# Nanobody variants against a bacterial HicA family toxin

The target was a bacterial HicA family toxin from a type II toxin-antitoxin system.

Target sequence: MASRKRKDVETALQRKGFVQTDGDHHYYAYHELGSNKKTAIFTKTSHSGSDLDDFLLARMAKQCRLNKRDFMSLIDCPLDQESYERKVLPPKSSP

Starting nanobody, numbered sequentially along the chain: EVQLVESGGGLVQAGGSLRLSCVASGIIDFNNVHAWYRQPPGNERDWVATIADDDTLYADSVKGRFTVSRDNAKNTLYLQMNSLEPEDTATYYCWDDDNKIWGQGTLVTVSS

Predicted complex (target, then binder):
Amino acid sequence: MASRKRKDVETALQRKGFVQTDGDHHYYAYHELGSNKKTAIFTKTSHSGSDLDDFLLARMAKQCRLNKRDFMSLIDCPLDQESYERKVLPPKSSP
Amino acid sequence: EVQLVESGGGLVQAGGSLRLSCVASGIIDFNNVHAWYRQPPGNERDWVATIADDDTLYADSVKGRFTVSRDNAKNTLYLQMNSLEPEDTATYYCWDDDNKIWGQGTLVTVSS
């Protein structure tokens, strides 16, 4: 069982290219490295409570296109934004 | 496993509306992430809208004009496009993130 402080997770996401959207205050949308363009990827934090429990962290991981282990690596530092982007964004050109 | 087929594209005048459909050949996981992308002529493929569970997100250029939705009983993803502008001209693709597949695309042309 793992938990993290909501504010710490939000801060970590913002270091990794996620930007809080207008409108709904708990949505964080991933913006491409370099261009800063908003992408298809977003995640939502809870309005209530100061902690994110294991269930909420797993849901956020799926939203970020990661398994739980990789999501915790994103939040806890070792997975950097460039490596994250390479893992998760679809190719821009036709396959 | 899953194949995606887009439809509903065509020629429409500026200010008009169009609804695109994307039909999946397999069972769509209700929690799966789906998205619409578009590729304007001579340009890279750009993100348009995402739906994950009941949550949606839109590119700034389409927010307020386009609505993404899903009907899981019909294995169909929709994009309702209103107040169309010539810069919306593109081939529109649906994307299934779980299987990492694209549809084949449907062309939308908006004339002034």

All structures and outcomes here were computed, and none rests on an experimental measurement.

## L57I

Leu57, in the binder's CDR2, rested against the target's Phe42. Replacing it with isoleucine was predicted to be neutral, so the starting design remained the running best. Ile57 kept the Phe42 contact, although the binder's Trp102 left the target's Pro95. One branched hydrocarbon of this size could apparently stand in for the other.

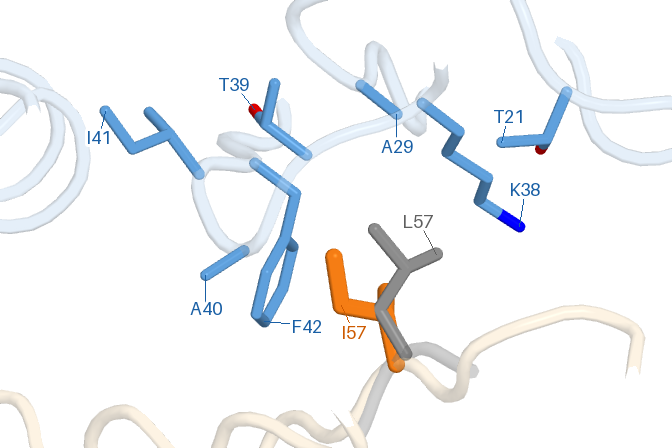
L57I near target Ala29, Lys38 and Phe42, with the old side chain gray, the new one orange and target residues blue. In every panel, a dashed line is a polar contact in that particular model; the discussion ignores those that don't recur across predictions.

## T56V

Thr56 of CDR2 only grazed the target's Tyr27 and Phe42. With valine there, the nanobody was expected to be a much stronger binder, and this variant became the running best.

Val56 merely brushed Phe42. Elsewhere, the binder's Asp29 lost its salt bridge to target Lys62, and its Val33 drew back from target Arg65. These contacts do not explain the gain. Swapping a hydroxyl for a methyl may have steadied the binder's local shape.

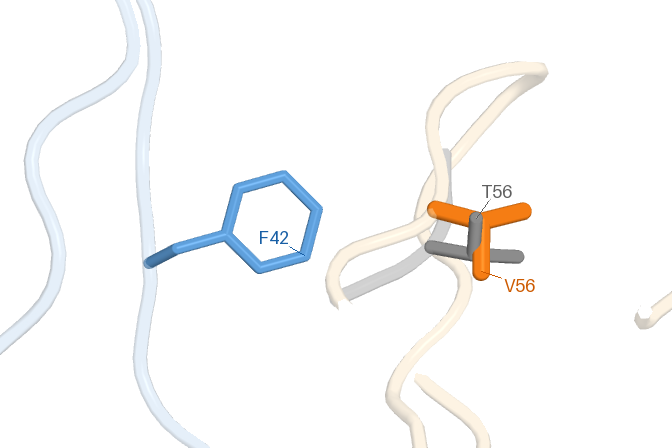
T56V beside the target's Phe42.

## V56F

The binder's Val56 lay at the fringe of the target's Phe42. Phenylalanine in its place was far inferior by the score, and valine was retained. The larger ring still hardly reached Phe42, while binder Val33 gained contact with target Arg65, and binder Trp95 and Trp102 with target Pro90. The contacts leave the drop unexplained, though the position may suit a compact side chain branched close to the backbone.

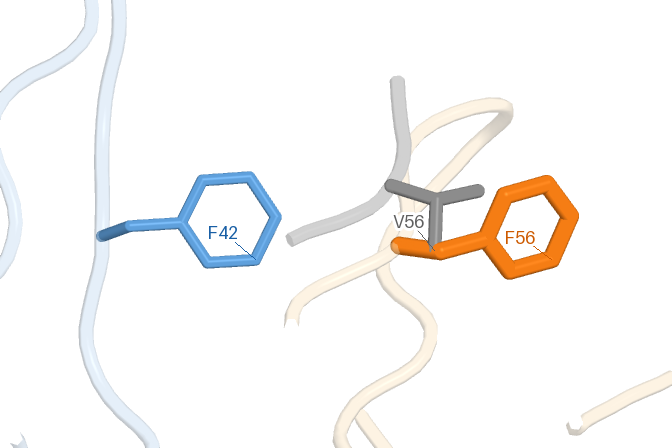
V56F with the target's Phe42.

## T50L

Thr50 in CDR2 hydrogen-bonded to the backbone of the target's Ala40 and leaned on Phe42. The change to leucine was predicted to be highly deleterious and was dropped. The variant could not be placed reliably on the target. Leucine is bulkier and has no hydroxyl, so it probably gave up the hydrogen bond and crowded a close fit.

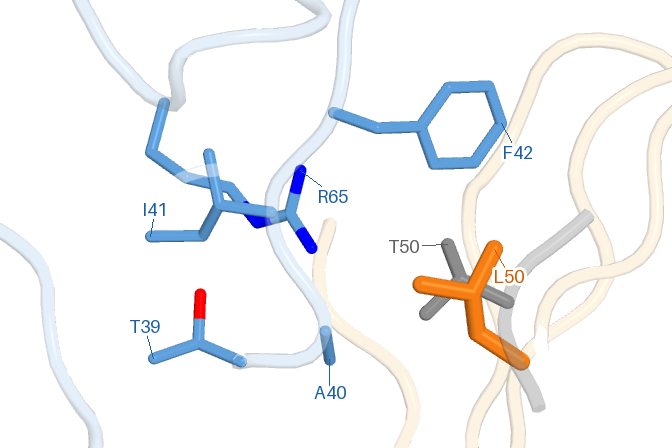
T50L near target Thr39, Ala40, Ile41 and Phe42.

## A52S

Ala52, also in CDR2, touched the target's Phe42 and Gln63. The serine variant outperformed the running best in silico and replaced it, carrying Val56 along. Ser52 traded those contacts for a hydrogen bond to Gln63. The added hydroxyl likely helped by giving the glutamine's amide a polar partner with little extra bulk.

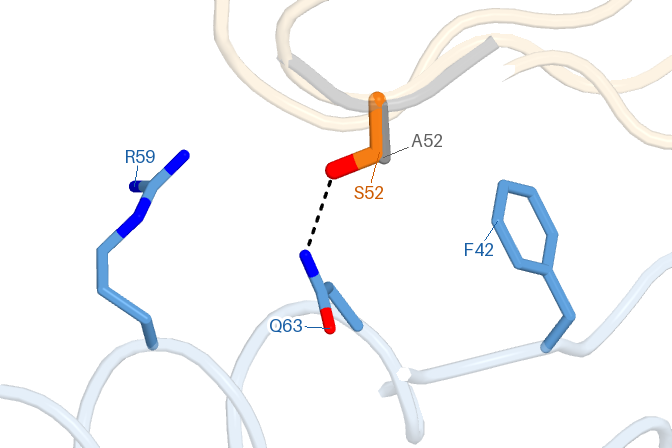
A52S among target Phe42, Arg59 and Gln63.

## L57M

In the running best, the binder's Leu57 nestled against the target's Ala29, Lys38 and Phe42. Methionine was predicted to be harmful, so leucine stayed. Met57 held only the Phe42 contact. Given that isoleucine had been tolerated, a branched side chain may fill this patch better than a long, flexible one.

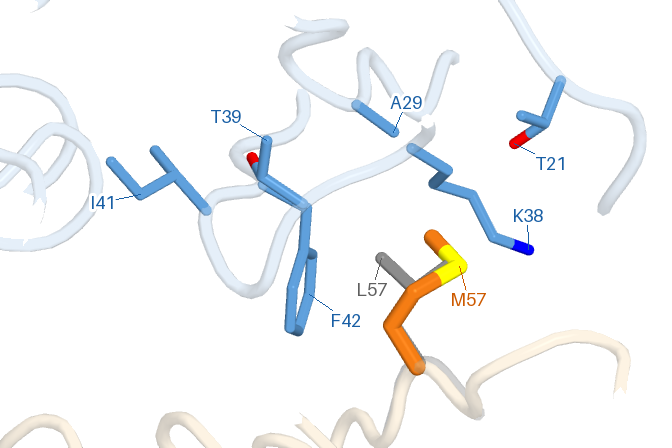
L57M near target Ala29, Lys38 and Phe42.

## V56F with Ser52 present

The binder's Val56, still just skimming the target's Phe42, was changed to phenylalanine in the design carrying Ser52. This variant underperformed by a wide margin in silico and was set aside.

Phe56 again made little contact. The binder's Asn31 and Asn32 lost their hydrogen bonds to target Arg59, and Ser52 lost its bond to target Gln63. A large ring here may have disturbed how the neighboring loops sat.

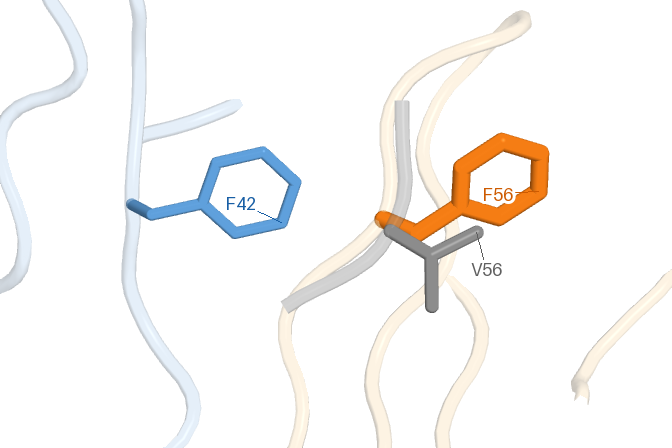
V56F in the Ser52 design, beside the target's Phe42.

## D97Y

Asp97, in the binder's CDR3, lay against the target's Arg65 and formed a salt bridge with it. The tyrosine variant was expected to be a much weaker binder and was not kept.

Tyr97 still touched Arg65 but had no charge to pair with it. The binder's Asn31 and Asn32 also lost their hydrogen bonds to target Arg59, with Asn32 bonding to Lys62 instead. Surface contact seemed a poor substitute for the ion pair.

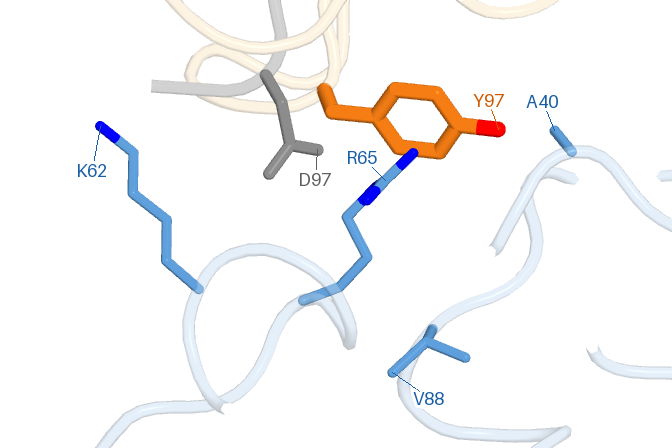
D97Y near target Lys62, Arg65 and Val88.

## D98L

The neighboring CDR3 residue, Asp98, made a salt bridge with the target's Lys62. Leucine here was predicted to be strongly deleterious, leaving the running best unchanged. Leu98 found no lasting partner. The binder's Asn31 and Asn32 let go of target Arg59, and Asn32 also left Lys62. The ion pair may have helped hold CDR1 against this positively charged target helix.

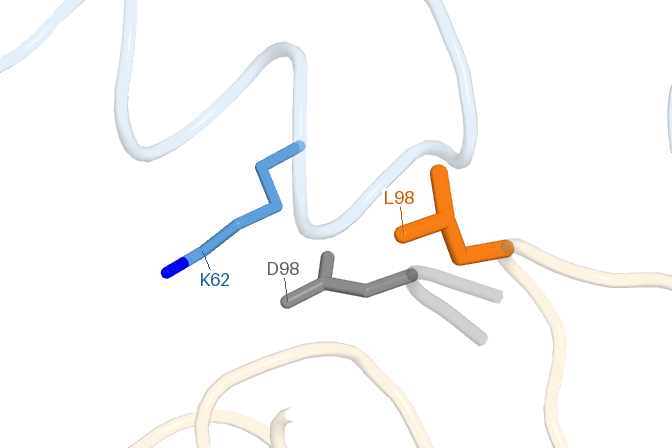
D98L with the target's Lys62.

## D97P

The binder's Asp97, paired with the target's Arg65, was replaced by proline. By the score, the result was far inferior, and aspartate was retained.

Pro97 touched Arg65 without a salt bridge. Hydrogen bonds from binder Asn31 and Asn32 to target Arg59, and from Ser52 to target Gln63, disappeared. New contacts with target Ala40, Phe42 and Pro90 did not compensate. As with tyrosine, the missing charge was the likely cause, perhaps compounded by proline's rigidity.

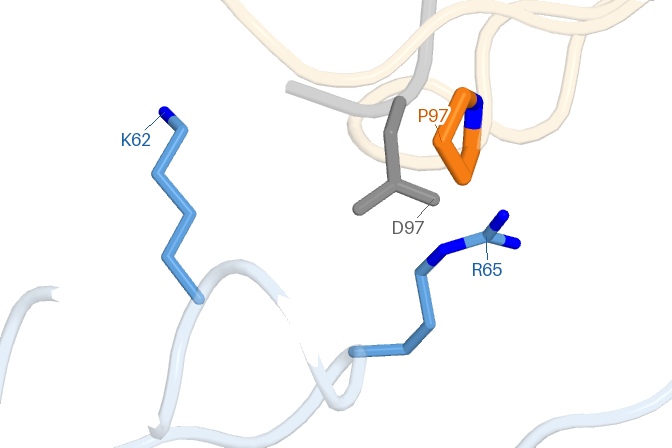
D97P near target Lys62 and Arg65.

## V33N

Val33 in CDR1 made only glancing contact with the target's Lys62, Gln63 and Arg65. Asparagine was predicted to be very harmful and was not carried forward.

Asn33 hydrogen-bonded to the Lys62 backbone and pressed against Arg65, and binder Ser52 gained contact with target Phe42. However, binder Asn32 lost its bond to target Arg59. Valine's nonpolar shape may have supported CDR1 in a way that a new hydrogen bond could not replace.

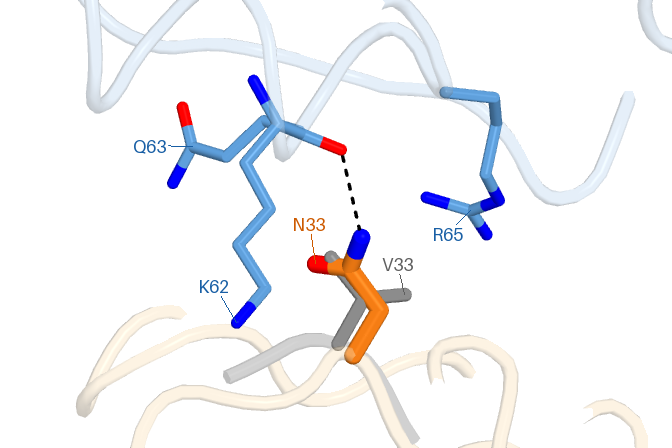
V33N beside target Lys62, Gln63 and Arg65.

## V33A

The same Val33, at the edge of the target's Lys62, Gln63 and Arg65, was trimmed to alanine. The variant underperformed in silico, so valine stayed.

Ala33 only grazed Arg65. The binder gained contacts with target Ala40, Phe42 and Pro90, but its Ser52 lost the hydrogen bond to target Gln63. Together with the asparagine result, this suggested that both the size and the nonpolar character of valine mattered.

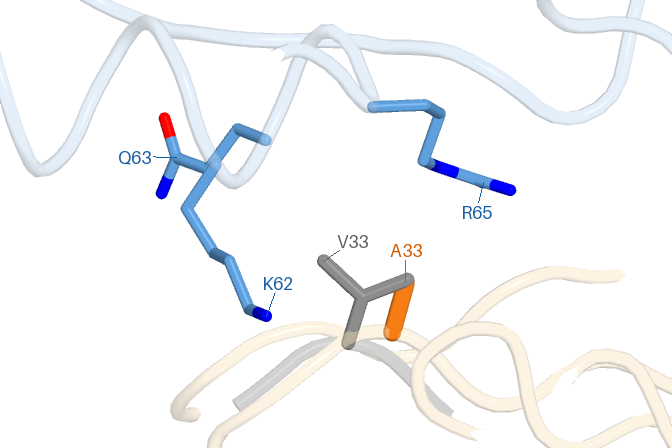
V33A beside target Lys62, Gln63 and Arg65.

## S52W

The binder's Ser52 hydrogen-bonded to the target's Gln63. Tryptophan at this position was predicted to be beneficial, and the variant, still carrying Val56, became the running best.

Trp52 spread across target Phe42, Thr43, Lys44 and Gln63 and hydrogen-bonded to the Phe42 backbone. Binder Asn32 lost a contact with target Lys62, as did Asp55 with target Lys44. The indole probably won by combining a broad surface with a ring NH able to donate a hydrogen bond.

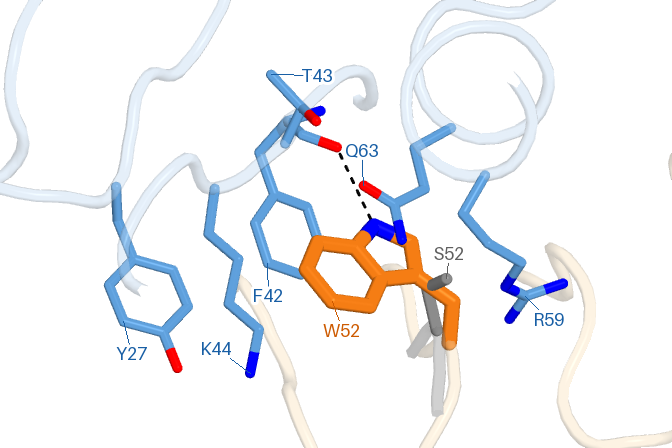
S52W among target Phe42, Thr43, Lys44 and Gln63.

## W95F

Trp95, at the base of CDR3, only brushed the target's Arg65. With phenylalanine, the nanobody was expected to be a weaker binder, and tryptophan was kept. Phe95 made no persistent target contact. So faint a lost contact explains little, and the larger ring may instead have braced the binder's own structure.

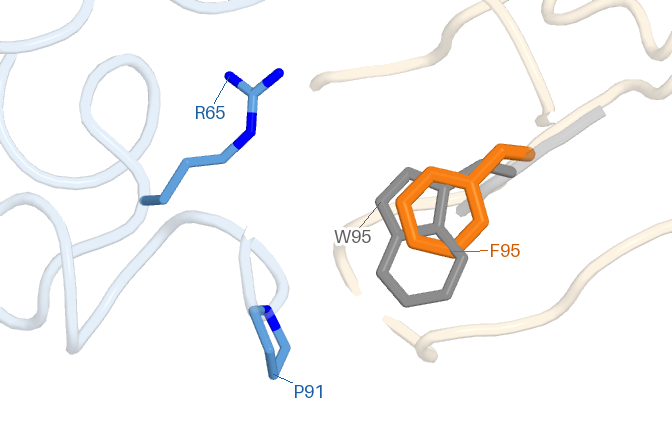
W95F near target Arg65 and Pro91.

## L57P

The binder's Leu57 now sat against the target's Lys38 and Phe42. Proline there underperformed severely in silico and was discarded. No dependable bound arrangement emerged. Proline lacks leucine's reach and a backbone NH, so it may have both emptied the patch and distorted this stretch of CDR2.

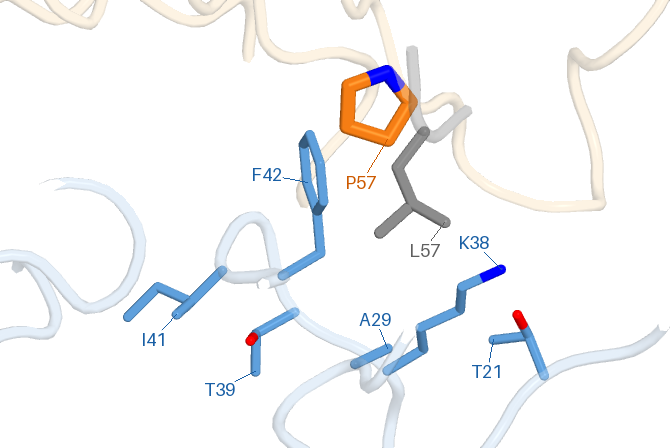
L57P near target Ala29, Lys38 and Phe42.

## W52Y

The binder's Trp52 covered target Phe42, Thr43, Lys44 and Gln63 and bonded to the Phe42 backbone. Tyrosine proved far inferior by the score, so tryptophan remained.

Tyr52 lay against target Lys62 and Gln63 instead, without the backbone bond. Binder Asp55 regained contact with target Lys44, but Asn31 and Asn32 lost their bonds to target Arg59. Aromatic character alone was apparently insufficient to match the indole's shape and donor position.

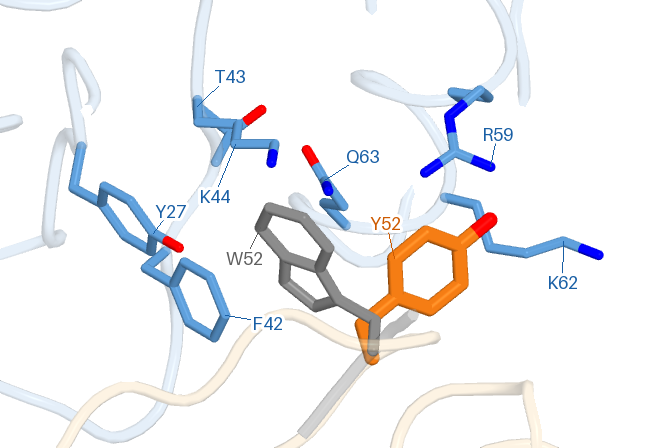
W52Y among target Phe42, Lys44, Lys62 and Gln63.

## W52I

Trp52, which bridged the target's Phe42 strand and Gln63 helix, was changed to isoleucine. This was predicted to be highly deleterious and was not adopted.

Ile52 touched Phe42 and Gln63 but missed Thr43, Lys44 and the backbone bond. Binder Asn31 and Asn32 again released target Arg59, while Asn32 bonded to target Lys62 and binder Asp97 moved against target Arg65. A smaller hydrocarbon could likely supply neither tryptophan's coverage nor its donor.

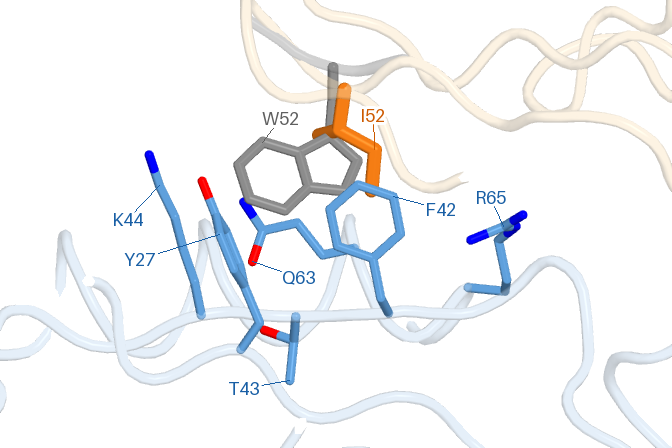
W52I among target Phe42, Thr43, Lys44 and Gln63.

## D97V

The binder's Asp97 still formed its salt bridge with the target's Arg65. The valine variant was expected to be a far weaker binder and was dropped. Its position on the target could not be modelled with confidence. Tyrosine, proline and valine differ widely in shape, so their shared lack of negative charge was the simplest explanation.

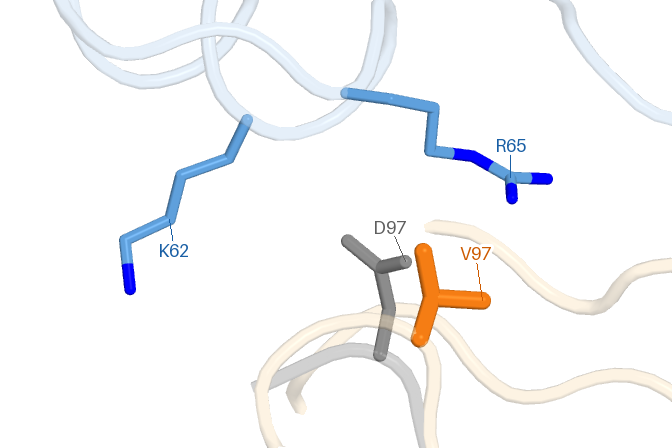
D97V laid onto the earlier design's pose, near target Lys62 and Arg65.

## The overall best and what the target favors

The overall best was A52W + T56V relative to the start, with tryptophan reached by way of serine. It was far superior to the starting design by the score, and its modelled interface was confident.

Final sequence: EVQLVESGGGLVQAGGSLRLSCVASGIIDFNNVHAWYRQPPGNERDWVATIWDDDVLYADSVKGRFTVSRDNAKNTLYLQMNSLEPEDTATYYCWDDDNKIWGQGTLVTVSS

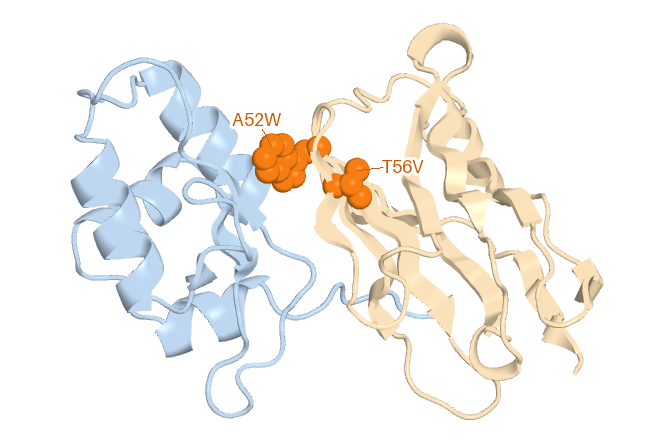
The final complex, with the target pale blue, the binder pale orange and the side chains that differ from the start as orange spheres.

The predictions favored a close CDR2 fit around the target's Phe42. That meant tryptophan at binder position 52 for coverage and a backbone hydrogen bond, a small hydroxyl-bearing threonine at 50 for the target's Ala40 backbone, and a branched hydrocarbon at 57. Compact valine was preferred at 56 and 33, and tryptophan at 95, despite their limited direct contact.

They also favored acidic side chains facing the target's positive charges, with binder Asp97 paired to Arg65 and Asp98 to Lys62. Binder Asp53, Asp55 and Asp60 paired with target Arg59, Lys44 and Lys38, respectively, and binder Trp47 covered target Lys38 through Ala40, though these positions were never varied. Hydrogen bonds from binder Asn31 and Asn32 to target Arg59 vanished in many of the poorer variants.

By these predictions, a designer should avoid removing the charge at 97 or 98, adding bulk at 50 or 56, putting methionine or proline at 57, shrinking Val33 or making it polar, and replacing Trp52 or Trp95 with smaller side chains.